The target was ribosomal RNA small subunit methyltransferase G from Bacteroidota.

Target sequence: MNVHHVLHSLAIAKVISFKAGTKVLDVGTGGGFPGIPLAIMFPEVDFFLVDSIGKKIKVVEGVAGALGLKNVIARQLRVETMKEKFDFIVSRAVTAFPAFVALTRKRIRENSFNDLSNGILYLKGGDFEEEIRDFKDKISVYNIPDFFEEEFFETKKLIYMKFLK

Starting binder: MSPEEFRELMEEVIEIAEIEKEIYLAIAEFMGLEDEELREAIRMMEEIIERFEEMAESGDREHLEEDIEKFNRIARALLARFRRHFRRNR

A model of the two together, with the target as the first chain:
């Protein structure tokens, strides 16, 4: 069943093909999701995987090391302590979307060069209509069943929010 | 190393291996790769994970490094396959 969670992560690749030199931050990466699958798919893109839990980062380092991945940096840290900026911030829903935006918006680089403007790509499942109500004019919502047919994905979404000054 | 410390080490080894296997399966599905070579690779990974579980229970580490190396060789072969497929479809 974890295969479906990994496939959910790869839904991001259905929405954007990251250009070489893109920098992506994965916040609350856990066991490396969505960051590791994306790093495999986009070897010319730099992926920064962060989590406050050291045991999770150990797992990420183990997987990246086993594969010899050269485009993954894993760090135990809290994202609010970072000063570096990124083209995209990705996450598999570890906090409510408004709180996630507040934590991460200052880490997004203003100047875009991909086909999609710099911003947030946020994987979500379950009920979240109330959670995003105040953002409806600022986001695009992709239905994961449009990409993958399995019933597991019936309620799964990808939320895109472009950078807003 | 104590039997308890070794069991904890093996739990980490097993967790990493299971995560890797599931990543490779998902990427193969994403790319539409489904053939006997893939199924054989996954079967071999599953057999190695079963041996890791047996090692965790028994404390017998005689073949641990050998099995880790074998697992890693299978994983890197899959990655090379995925990258050839990705390059062809760019």
């Amino acid at each position: 069943m974890n295969v479906h969670h990994v496939l959910h992560s790869l839904a991001i690749a259905k929405v954007i093909s990251f250009k070489a030199g893109t920098k992506v931050l994965d916040v609350g990466t856990g066991g490396g999701f969505p960051g590791i699958p994306l790093a495999i798919m986009f070897p010319e893109v730099d992926f920064f995987l962060v989590d406050s839990i050291g045991k999770k980062i150990k797992v990420v380092e183990g997987v990246a090391g086993a594969l010899g991945l050269k485009n993954v940096i894993a760090r135990q840290l809290r994202v609010e302590t970072m000063k570096e900026k990124f083209d995209f911030i990705v996450s598999r829903a570890v906090t409510a979307f408004p709180a996630f935006v507040a934590l991460t918006r200052k880490r997004i680089r203003e100047n875009s060069f991909n086909d999609l403007s710099n911003g947030i790509l946020y994987l979500k499942g379950g009920d979240f209509e109330e959670e995003i109500r105040d953002f409806k004019d600022k986001i695009s919502v992709y239905n994961i069943p449009d990409f993958f047919e399995e019933e597991f994905f019936e309620t799964k979404k990808l939320i895109y929010m472009k950078f807003l000054k | 190393m104590s039997p308890e410390e070794f069991r904890e080490l093996m739990e980490e080894v097993i967790e990493i291996a299971e995560i890797e296997k599931e990543i490779y399966l998902a990427i193969a599905e994403f790319m539409g790769l489904e053939d006997e070579e893939l199924r054989e690779a996954i079967r071999m990974m599953e057999e190695i994970i079963e041996r890791f579980e047996e090692m965790a229970e028994s404390g017998d580490r005689e073949h641990l490094e050998e099995d880790i190396e074998k697992f890693n060789r299978i994983a890197r072969a899959l990655l090379a396959r995925f990258r050839r497929h990705f390059r062809r479809n760019r």

None of these binders was made or assayed, so every structure and outcome is a computed prediction.

## Trial 1

We begin on the binder's first helix, with leucine in place of Glu29 and methionine in place of Phe30. Glu29 had touched the target's Leu7, near the like-charged Glu150, while Phe30 lay among Leu7, Leu10, Ala13, Lys14, Met41 and Phe148.

The variant ranked far below the start and could not be placed reliably. Losing the broad aromatic ring was the likelier cause, though neither mutation was tried alone.

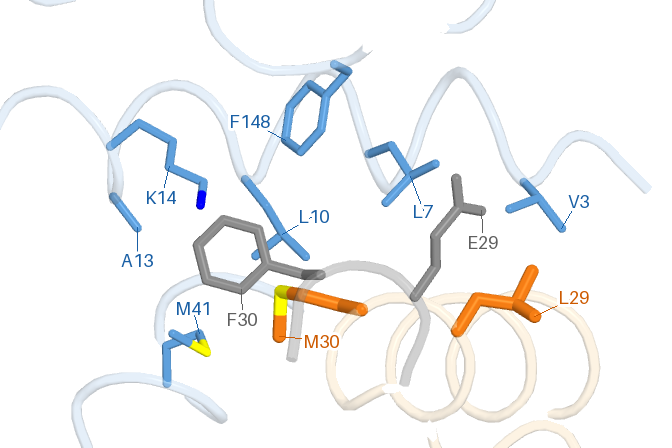
Binder positions 29 and 30 near the target's Leu7, Leu10, Met41 and Phe148, with old side chains gray, new leucine and methionine orange, and target residues blue. These views use one predicted model apiece and draw its polar contacts as dashes; only those that persist from model to model count as bonds in the text.

## Trial 2

Next came glycine in place of Ala26, whose methyl group had rested against the target's Val6 and Leu7.

This ranked higher and became the best design so far. Glycine only grazed the target's Val3, Val6, Leu7 and Leu10, and contacts with Lys58 and Val6 faded elsewhere. Perhaps the helices met so closely here that even a methyl crowded them.

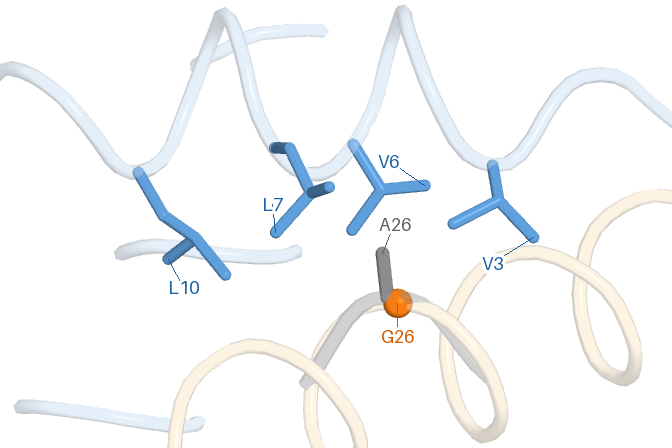
Glycine in place of Ala26, by the target's Val3, Val6, Leu7 and Leu10.

## Trial 3

This trial put aspartate in place of Glu12, leucine in place of Glu15 and asparagine in place of Arg76. The glutamates had brushed the target's Lys58 and touched Val59, respectively. Arg76, on the third helix, had hydrogen-bonded to the target backbone at Gly65 and Ala66.

By the score, the result was inferior. Leu15 still met Val59, but Asp12 and Asn76 made no lasting contact, possibly for lack of reach.

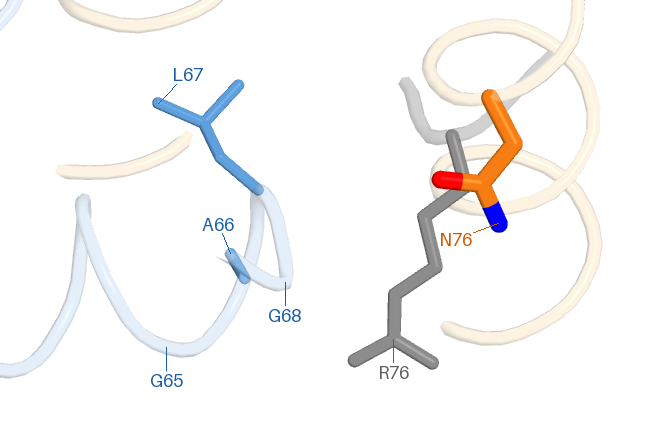
Asparagine in place of Arg76, by target residues Gly65 to Gly68.

## Trial 4

Now take alanine in place of Glu22, glutamine in place of Glu29 and valine in place of Leu79. The originals had touched, in order, the target's Asn2, its Leu7, and its Ile40 and Leu67.

The trio ranked higher and was carried forward. Those contacts survived, and Gln29 hydrogen-bonded to the target's Glu150. The binder's Arg83 also bonded to the backbone of target Ile40. Trading charge repulsion for a hydrogen bond plausibly helped, but the credit could not be divided.

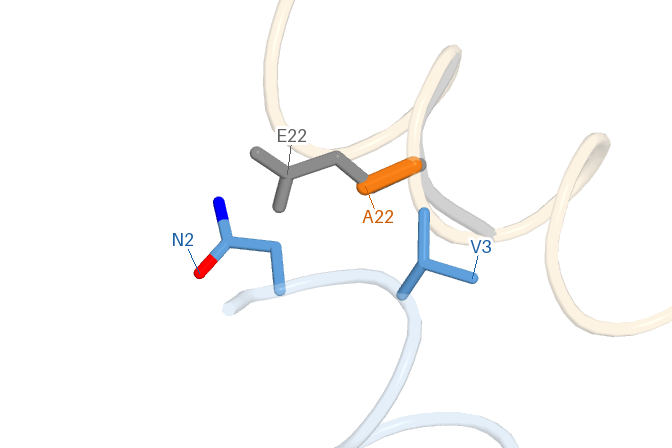
Alanine in place of Glu22, by the target's Asn2 and Val3.

## Trial 5

Here we had lysine in place of Ile23, glutamate in place of Ile27 and glycine in place of Phe86. On the target, Ile23 had covered Phe33 and Ile36, Ile27 had met Ile40, and Phe86 had touched Met41 and Phe42.

The design ranked far lower, with no dependable binding arrangement. Burying two charges against a hydrophobic surface was probably costly, and glycine may also have loosened the third helix.

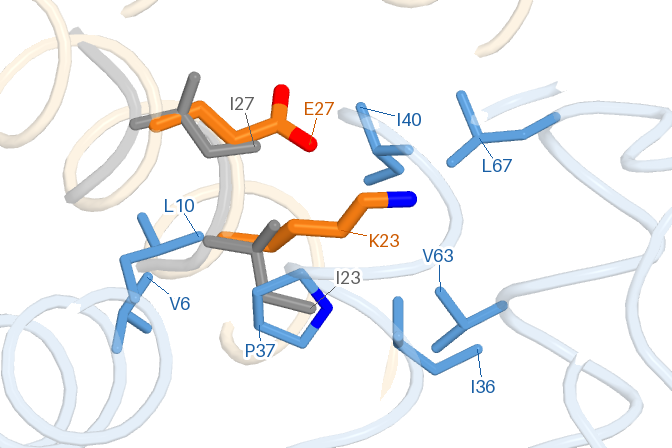
Lysine in place of Ile23 and glutamate in place of Ile27, overlaid on the earlier design's pose near the target's Ile36, Ile40 and Leu67.

## Trial 6

A single mutation followed, glutamine in place of Arg76, which had touched the target's Leu67 and hydrogen-bonded to the Ala66 backbone.

The ranking was essentially unchanged, and arginine stayed. Glutamine made both contacts, suggesting that a sufficiently long hydrogen-bond donor mattered more than charge.

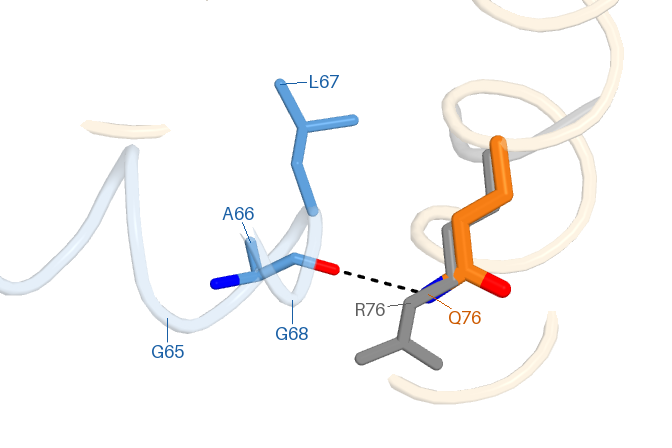
Glutamine in place of Arg76, by target residues Gly65 to Gly68.

## Trial 7

Consider arginine in place of Tyr24, which had leaned on the target's Leu67, together with asparagine in place of Gln29, the partner of target Leu7 and Glu150.

This pair was far inferior by the score. Both leucine contacts remained, but the shorter Asn29 lost the bond to Glu150. That loss, or a charge replacing a ring beside Leu67, could have been responsible.

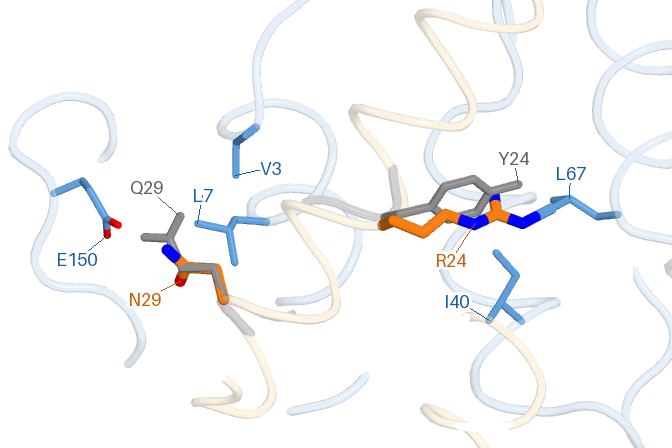
Arginine in place of Tyr24 and asparagine in place of Gln29, near the target's Leu7, Leu67 and Glu150.

## Trial 8

Then came arginine in place of Gly26, which had skimmed the target helix from Val3 to Leu10, and aspartate in place of Asn72, a neighbor of target Ala66.

The variant fell far down the ranking. Asp72 kept its contact, and Arg26 met the target's Val3 and Val6 and formed a salt bridge with Glu150. However, the binder's Leu25 and Gln29 lost hold of Val3 and Leu7, as though the added bulk had wedged the helices apart.

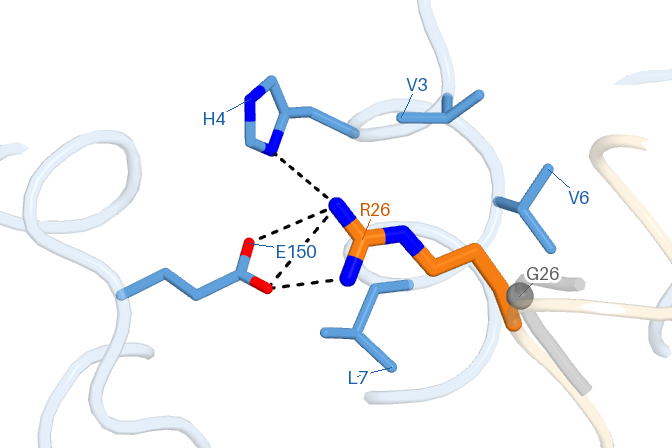
Arginine in place of Gly26, by the target's Val3, Val6 and Glu150.

## Trial 9

We turn to alanine in place of Glu20, which had lain against the target's Val63, and lysine in place of Phe86, which had touched its Met41 and Phe42.

Superior by the score, this became the best design so far. Ala20 just brushed the target's Leu67, the binder's Ile19 now met Val63, and Lys86 lay along Met41 and hydrogen-bonded to its backbone. Either the new bond or removing an acid from a nonpolar patch may have helped.

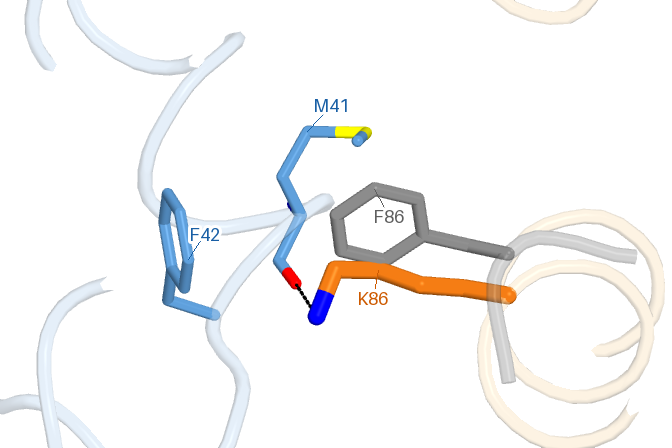
Lysine in place of Phe86, by the target's Met41 and Phe42.

## Trial 10

This time it was threonine in place of Ile23, which had contacted the target's Phe33 and Ile36, plus glutamine in place of Arg76, which had engaged target residues Gly65 to Gly68.

The variant ranked about level and was not kept. Thr23 made only light contacts, while Gln76 retained the backbone bond to Ala66. Position 23 apparently tolerated a smaller, uncharged side chain.

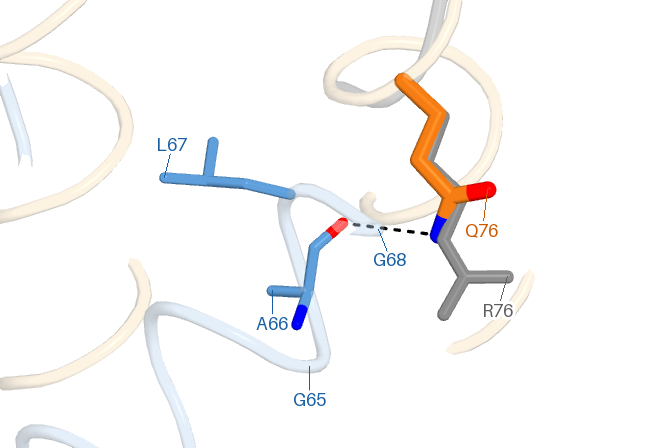
Glutamine in place of Arg76, near the target's Ala66, Leu67 and Gly68.

## Trial 11

The next variant had arginine in place of Glu12, methionine in place of Gly26 and tyrosine in place of Gln29. Glu12 had formed a salt bridge with the target's Lys58, Gly26 had sat near its Val6 and Leu7, and Gln29 had bonded to its Glu150.

It ranked much lower. Both polar links vanished, and although Met26 touched the target's Val3, Val6 and Leu7, the binder's Leu25 left Val3. Crowding and repulsion between Arg12 and Lys58 may both have contributed.

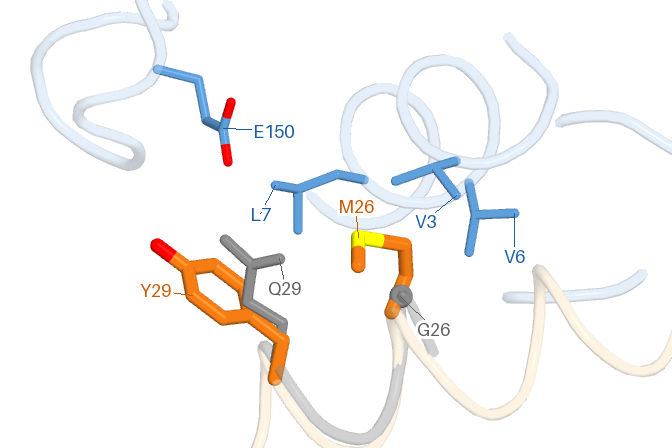
Methionine in place of Gly26 and tyrosine in place of Gln29, by the target's Val3, Val6, Leu7 and Glu150.

## Trial 12

Now picture glycine in place of Glu12, the partner of target Lys58, and phenylalanine in place of Gly26, which faced target Val6 and Leu7.

The score judged this far inferior. The salt bridge disappeared, and Phe26 pressed on the target's Val3, Val6 and Leu7. The binder's Ile16, Ile19 and Leu25 each lost a contact, consistent with the ring displacing the first helix.

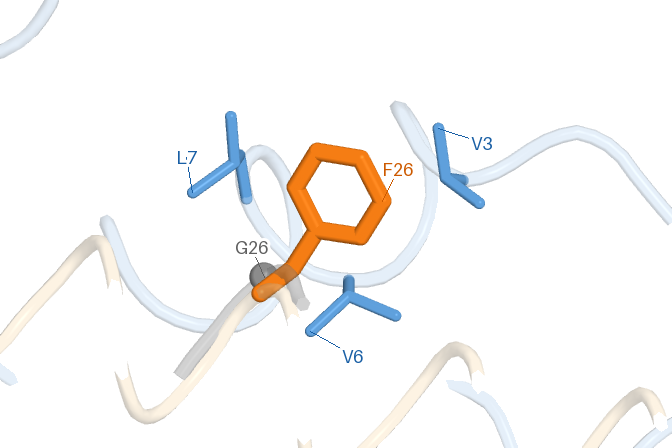
Phenylalanine in place of Gly26, by the target's Val3, Val6 and Leu7.

## Trial 13

This trial placed alanine in place of Leu25, whose one partner had been the target's Val3.

The ranking hardly moved, so leucine remained. Alanine scarcely reached Val3, implying that this contact mattered little. Its loss in earlier trials was probably just a symptom of a shifted helix.

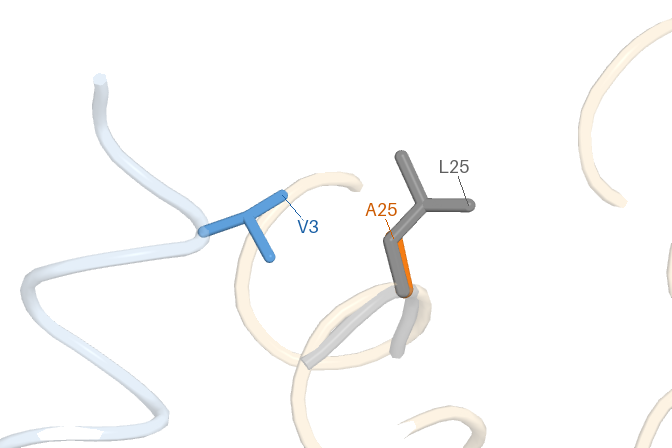
Alanine in place of Leu25, by the target's Val3.

## Trial 14

On the third helix came glutamate in place of Asn72, which had touched the target's Ala66.

The two designs were comparable by the score, and asparagine was retained. Glu72 also touched Ala66. That tolerance of an acid pointed toward Arg26 as the trouble in trial 8, although aspartate was never tried alone.

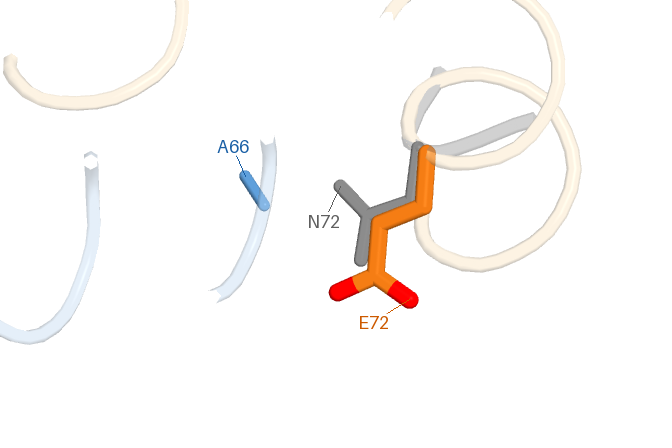
Glutamate in place of Asn72, by the target's Ala66.

## Trial 15

Here we had valine in place of Glu15, serine in place of Ile16 and methionine in place of Arg83. Both first-helix residues had touched the target's Val59, with Ile16 also covering Gly62 and Val63. Arg83 had met target Pro43 and bonded to the backbone of Ala39 and Ile40.

This combination ranked lower. Val15 kept its contact, and Ser16 bonded to the Val59 backbone but lost Val63. Met83 retained only Pro43. Reduced hydrophobic cover and arginine's missing bonds were both plausible costs.

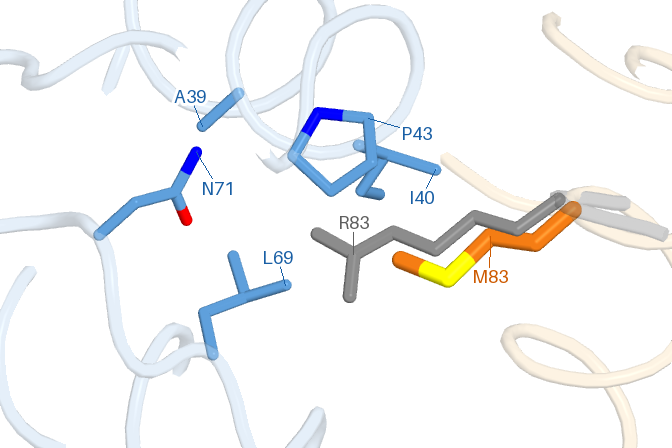
Methionine in place of Arg83, by the target's Ala39, Ile40 and Pro43.

## What the target wants

The overall best design came from trial 9. It carried Ala20, Ala22, Gly26, Gln29, Val79 and Lys86, ranked far above the start, and had a confidently predicted interface.

Final binder: MSPEEFRELMEEVIEIAEIAKAIYLGIAQFMGLEDEELREAIRMMEEIIERFEEMAESGDREHLEEDIEKFNRIARALVARFRRHKRRNR

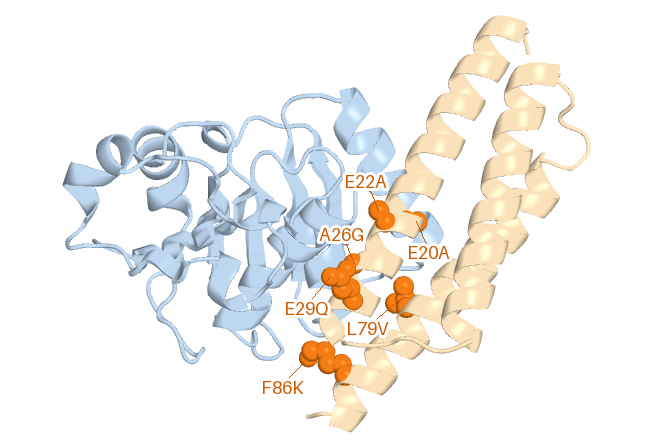
The final complex, with the target pale blue, the binder pale orange and side chains that differ from the start as orange spheres.

The predictions favored a largely hydrophobic first helix. Its Ile16, Ile19, Ile23, Tyr24 and Ile27 covered the target's Phe33, Ile36, Ile40, Val59, Val63 and Leu67, while Phe30 and Met31 met the patch around target Met41. Position 26 did best with no side chain at all.

Around that core, they favored polar groups with enough reach: binder Glu12 for target Lys58, neutral Gln29 for target Glu150, and donors to the target backbone at binder positions 76, 83 and 86. Positions 25 and 72 tolerated the single changes tried.

The things to avoid, all inferred from combined mutations, were bulk at binder position 26, charge at 23, 24 or 27, loss of the ring at 30, and polar side chains too short to reach their partners.